# Tuning a nanobody against a DUF2249 protein, change by change

The target was a DUF2249 domain-containing protein from Eubacteriales, and the sequence used may be just one domain of it. The site engaged by the binder, a nanobody, was a patchwork of loops, helices and strands, with both nonpolar side chains and polar groups.

Target sequence: MSYENWKGKAQWFQTMDVRHIQGSFFEGLKKRAEALEVGEGLHIIQTFEPHPLYAVMEGLGYEHHTEQRGEAEFHVWFCRVEKKEGDSSAPFKPLALLNYPMIKVSASVR

Starting nanobody: DVQLQESGGGLVQAGGSLRLSCAASGSIDDYYQVGWWRQAPGKEREFVARIRKDGSTTLADSVKGRFTISIDSAENTLALQMNRLKPEDTAVYYCFANLFDNYWGQGTQVTVSS

All structures and binding effects were predicted by computer, not measured. Residues are numbered sequentially along each chain, not by an antibody scheme.

At the start, the nanobody's CDR1 met target F48, H51 and P52, while CDR2 and nearby framework residues met target T47, E71 and A72. CDR3 spread from target V18 and the S24–F26 stretch to P52, V56 and F92. Each trial altered the best design so far, called the template, and was compared with it.

## Trial 1: Y31F and N102R

Together, Y31F in CDR1 and N102R in CDR3 were predicted to be strongly deleterious. Binder Y31 had no steady contact, whereas N102 hydrogen-bonded to target Q46 and the backbone of target V18. The variant could not be placed with confidence. A long, charged arginine may have been a poor substitute for a compact amide, but this trial alone could not separate the two changes.

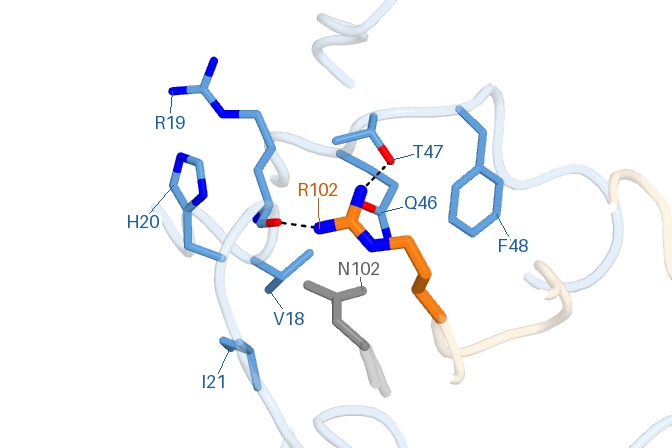
N102R near target V18 and Q46, with the old side chain in gray, the new one in orange and target residues in blue. In every panel, a dashed line is a polar contact in that particular model; only those that persist from model to model count as bonds in the text.

## Trial 2: R52Q and N98D

The pairing of R52Q in CDR2 with N98D in CDR3 came out behind in the prediction. Binder R52 had only grazed target M102, while binder N98 lay against target F48. No reliable pose emerged. Placing a negative charge against a nonpolar ring could have been costly, although R52Q might also have contributed.

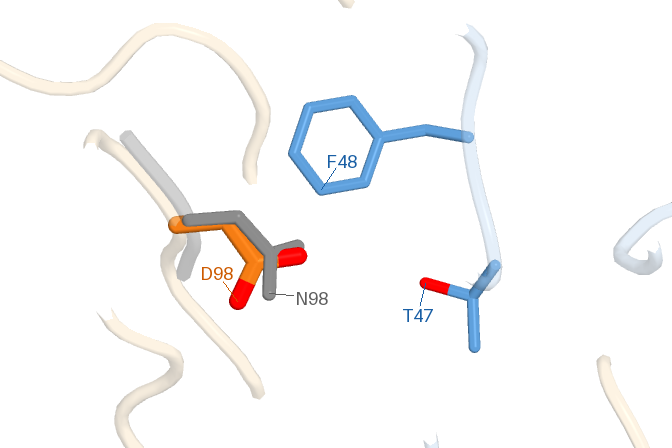
N98D beside target T47 and F48, with the variant laid onto the template's pose.

## Trial 3: Y31F

On its own, Y31F was predicted to be neutral, and it was not kept. The pose shifted, but the ring made no lasting target contact with or without its hydroxyl. This pointed to N102R as the likely source of the loss in trial 1.

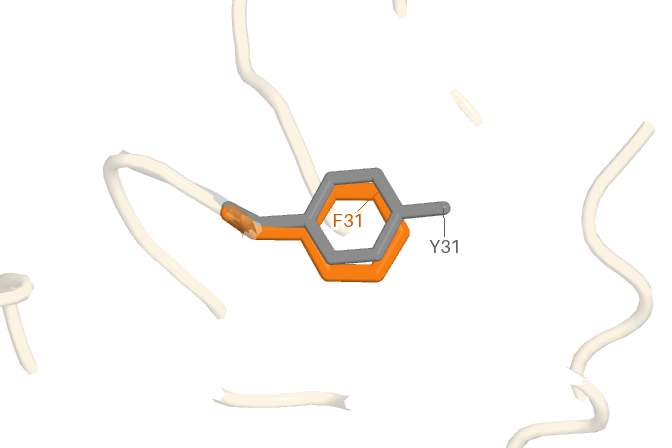
Y31F, with the template laid onto the new pose and no target residue near enough to draw.

## Trial 4: I28Y and N102A

A variant carrying I28Y in CDR1 and N102A in CDR3 was predicted to bind worse. Binder I28 had no consistent partner on the target, and the new pose was uncertain. Alanine lacks the amide that suited N102 to bonding with target V18 and Q46, so suspicion again fell on that position, though I28Y was never tested alone.

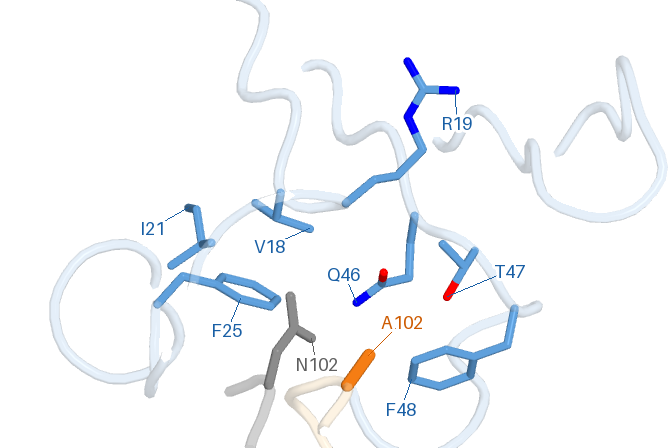
N102A among target V18, F25 and Q46.

## Trial 5: F100V

The CDR3 change F100V was predicted to diminish binding. Binder F100 had nestled among target F26, P52, L53, V56 and F92, a broad hydrophobic patch. Valine is also nonpolar but was probably too short to span that surface, and the variant had no dependable pose.

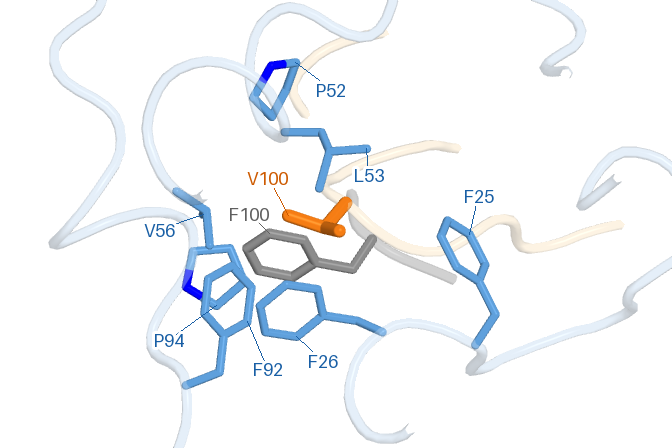
F100V facing target F26, P52, L53, V56 and F92.

## Trial 6: Q33V and K53I

Combining Q33V in CDR1 with K53I in CDR2 was predicted to be beneficial, and this variant became the template. V33 kept the contact that glutamine had made with target F48. Where K53 had merely brushed target L98, I53 rested against target M102.

The pose also shifted, bringing binder R50 and F96 against target F48, and binder N102 against target F25. Nonpolar side chains plausibly suited the target's phenylalanine and methionine better than polar ones had, but neither change could be credited separately.

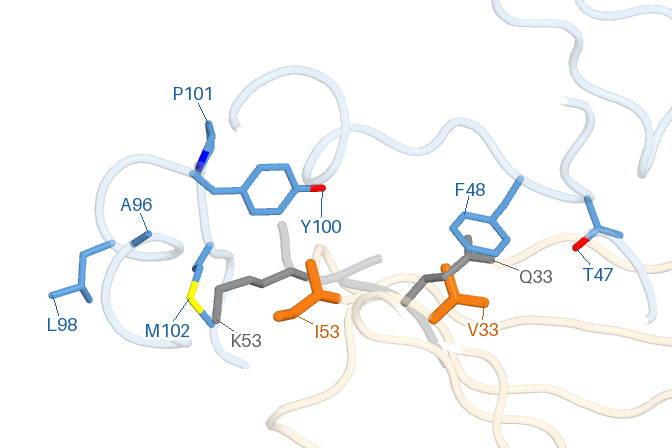
Q33V and K53I with target F48, L98, Y100 and M102.

## Trial 7: D101V

With D101V in CDR3, the design fell far behind the new template in the prediction. Binder D101 had lain against target S24 and F26, hydrogen-bonding to S24 and to the backbone of F25 and F26. A carboxylate is well suited to accepting bonds from a hydroxyl and successive backbone NH groups. Valine's side chain accepts none, which may explain why no convincing pose was found.

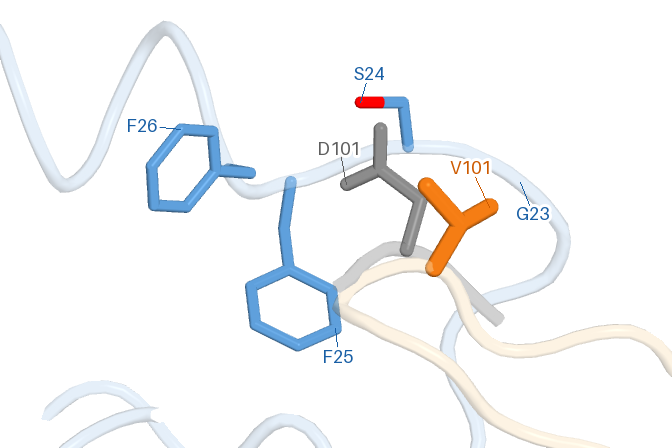
D101V beside target G23, S24, F25 and F26.

## Trial 8: L99Y

L99Y in CDR3 left predicted binding about the same, so the template kept its leucine. That leucine touched target L97, whereas the tyrosine, in a shifted pose, met target P52 and P94. Aromatic rings often sit well against prolines, but here one set of contacts seemed simply to replace another.

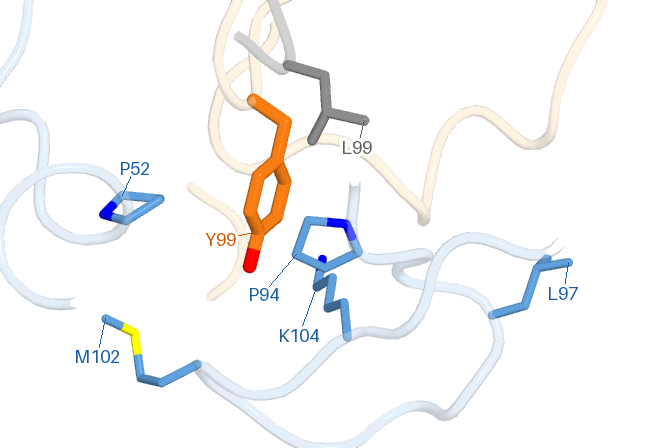
L99Y near target P52, P94 and L97.

## Trial 9: D101G

D101G was predicted to diminish binding sharply. Glycine left no side chain to bond with the target's S24–F26 stretch, and the binder's placement became unreliable. Since glycine adds no bulk, the loss of aspartate's interactions looked a better explanation than crowding for both this result and that of D101V.

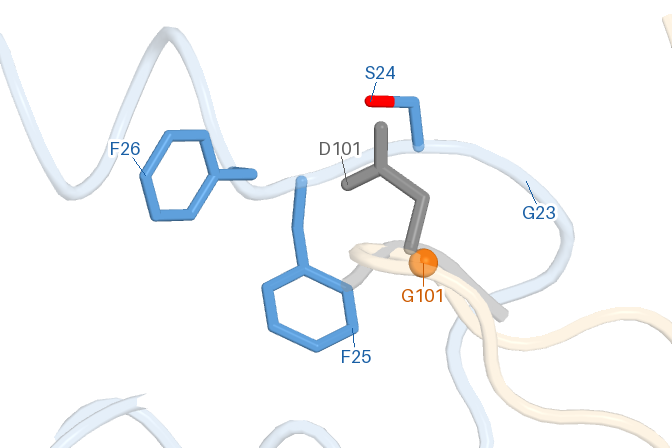
D101G next to target S24, F25 and F26.

## Trial 10: Y32K

The prediction put Y32K, in CDR1, far behind the template. Binder Y32 had pressed against target F48, H51, P52 and Y100, with hydrogen bonds to H51 and the backbone of E49. A flexible, charged lysine presumably could not stand in for a flat ring tipped with a hydroxyl. The variant yielded no trustworthy pose.

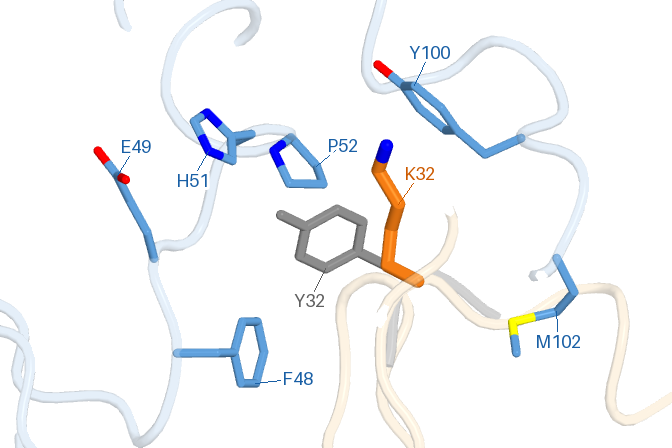
Y32K amid target F48, E49, H51, P52 and Y100.

## Trial 11: N102L

The single change N102L was predicted to be highly deleterious. In the template, binder N102 bonded to the backbone of target V18 and leaned on target F25. Leucine is roughly similar in shape, but its side chain cannot hydrogen-bond, and the resulting pose was uncertain. Together with the arginine and alanine variants, this suggested a need for a short polar group.

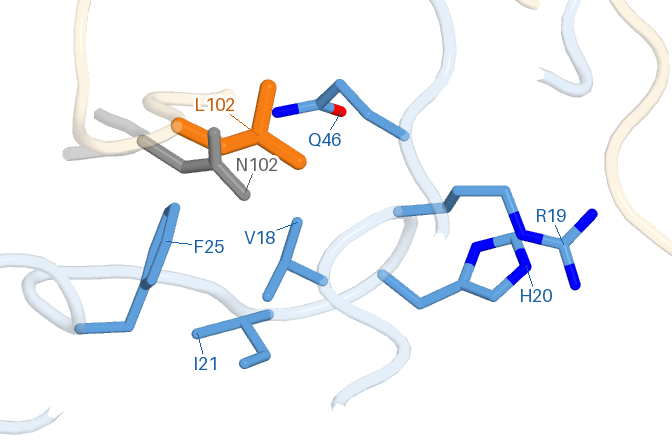
N102L near target V18, F25 and Q46.

## Trial 12: R52I

R52I in CDR2 was predicted to boost binding and was carried forward. Neither side chain made steady contact with the target, and binder R50 lost its contact with target F48. The contacts therefore did not explain the gain.

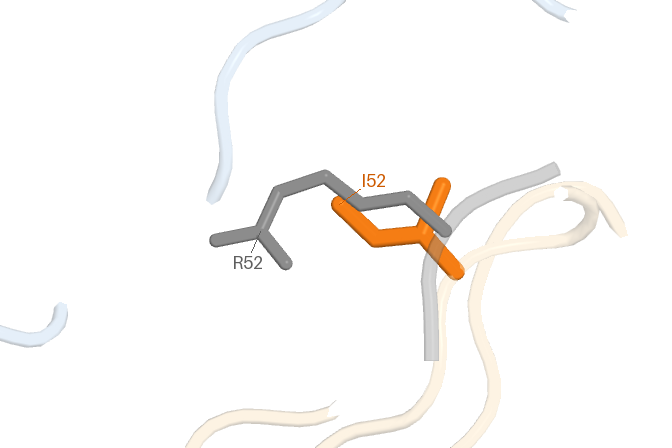
R52I, with no target residue close enough to be shown.

## Trial 13: D29F and D30E

The neighboring CDR1 changes D29F and D30E came out ahead in the prediction, and both joined the template. Binder D29 had formed a salt bridge with target R110, whereas F29 lay against target I103. Binder D30 had no stable contact by this stage, and E30 only skimmed target L97.

Elsewhere, binder I53 gained a contact with target Y100, and binder Y32 lost its hydrogen bond to target H51. Exposed salt bridges often contribute little, so the new nonpolar contacts may have outweighed the polar losses. The share owed to each change remained unknown.

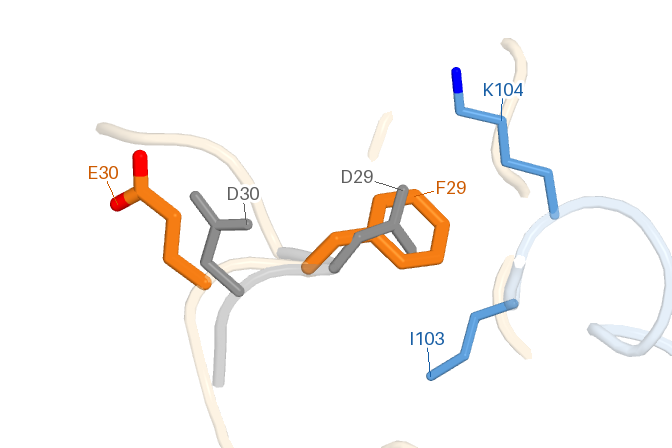
D29F and D30E near target I103 and K104, with the previous template laid onto the new pose.

## Trial 14: D101W

The D101W variant was predicted to bind far worse. It could not be positioned reliably, unlike the template with its aspartate bonded to the target's S24–F26 stretch. Tryptophan offered much more surface, but that apparently could not make up for the missing hydrogen-bond acceptors.

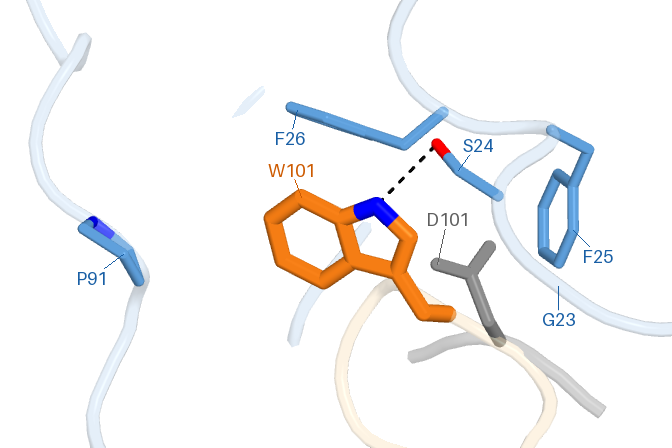
D101W with target S24, F25, F26 and P91.

## Trial 15: G55P

G55P in CDR2 was predicted to be deleterious. Glycine had made only glancing contact with target I103, while proline settled against target Y100, so the contacts alone did not account for the loss. Proline restricts the backbone and may have disfavored a loop shape that glycine allowed.

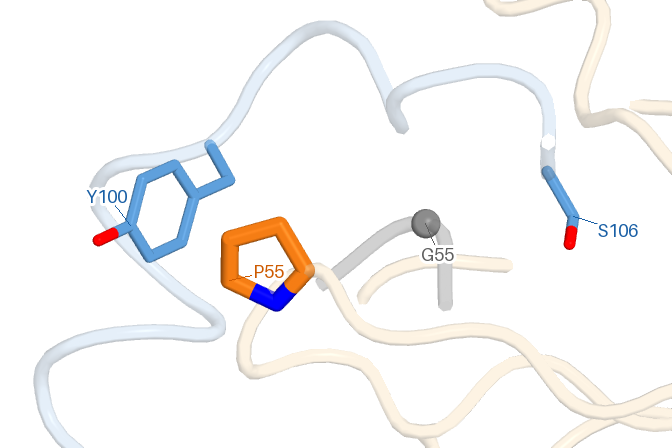
G55P near target Y100 and S106.

## Trial 16: D101T

Predicted binding dropped steeply with D101T. Threonine still touched target G23 and S24, but the hydrogen bonds to target S24 and the F25–F26 backbone were gone. Even a small polar replacement thus failed to reproduce the network, reinforcing the inference that the carboxylate itself mattered.

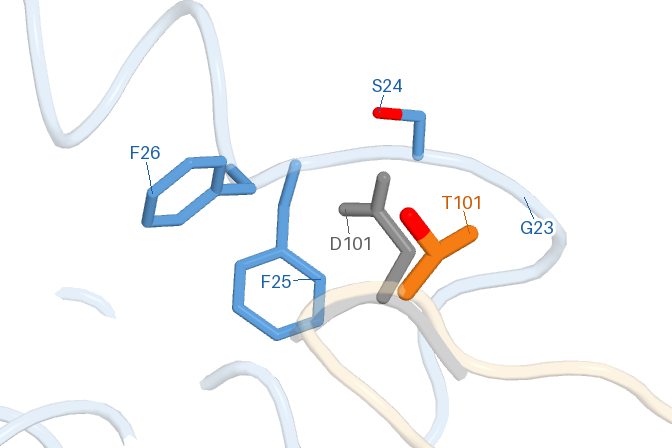
D101T alongside target G23, S24, F25 and F26.

## Trial 17: R50Q

R50Q in CDR2 came out behind in the prediction. Arginine had bridged the backbones of target T47 and E71, whereas glutamine confined its bonds and packing to T47.

Binder W37, F47 and F96 lost contacts with target A72, E71 and F48, respectively, while binder W37, I52 and T58 gained contacts with target R19, F48 and E71. The exchange apparently did not compensate for losing arginine's reach or charge.

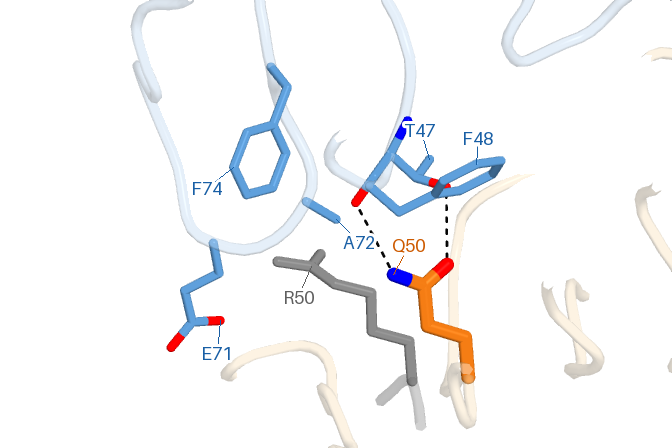
R50Q among target T47, F48, E71, A72 and F74.

## Trial 18: N98G

With N98G in CDR3, the nanobody was predicted to bind better, and the change was kept. Asparagine had rested on target F48, which glycine scarcely reached. Binder R50 and N102 also lost bonds to the backbones of target T47 and I21, respectively, and binder W104 lost contact with target Q22.

These losses did not explain the gain. Glycine may have relaxed the loop or removed a polar group from beside a nonpolar ring, an idea consistent with the setback involving N98D in trial 2.

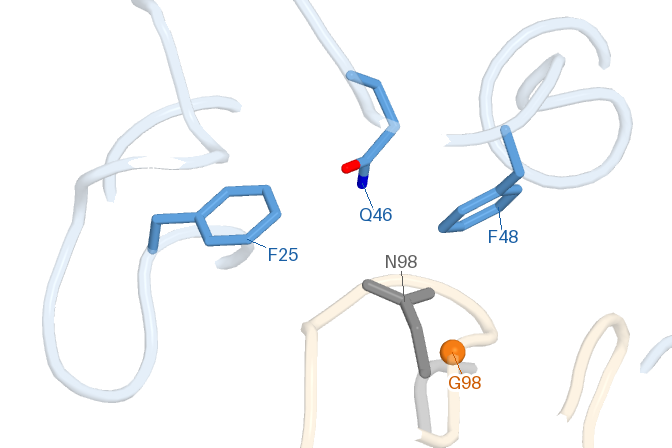
N98G near target F25, Q46 and F48.

## The final design and what the predictions favor

The best design carried D29F, D30E, Q33V, R52I, K53I and N98G. It was predicted to bind far better than the starting nanobody, and its interface was modelled with confidence.

Final nanobody: DVQLQESGGGLVQAGGSLRLSCAASGSIFEYYVVGWWRQAPGKEREFVARIIIDGSTTLADSVKGRFTISIDSAENTLALQMNRLKPEDTAVYYCFAGLFDNYWGQGTQVTVSS

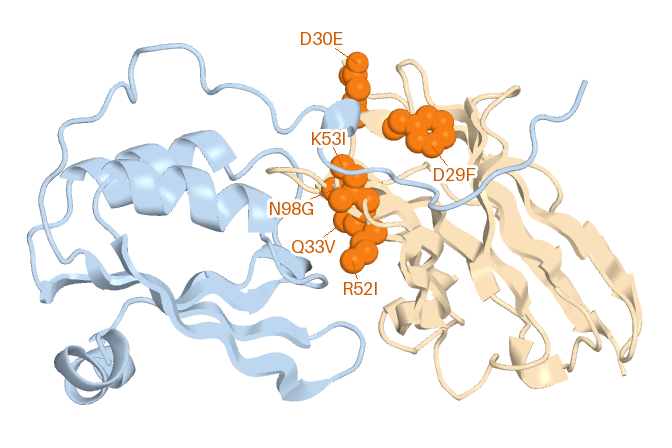
The whole final complex, with the target in pale blue, the binder in pale orange and side chains that differ from the start as orange spheres.

The predictions favor a binder with specific polar side chains aimed at the target's backbone. The clearest case is aspartate at binder position 101, facing target S24–F26, where valine, glycine, tryptophan and threonine all brought large predicted losses. They also favor asparagine at binder position 102, for target V18 and Q46, and arginine at position 50, to reach the backbone of target E71.

Aromatic side chains carry much of the modelled packing, with binder Y32 on target F48, H51 and P52, and binder F100 on target F26, P52, V56 and F92. Around them, nonpolar residues appear preferred: binder V33 on target F48, binder I53 on target Y100 and M102, and binder F29 on target I103, although each arrived as part of a pair. Isoleucine at binder position 52 and glycine at 98 are favored for reasons the contacts leave open.

The predictions argue against replacing the polar anchors, shrinking binder F100, or putting lysine at binder position 32 or proline at 55. More tentatively, they also disfavor a negative charge at binder position 98, beside target F48.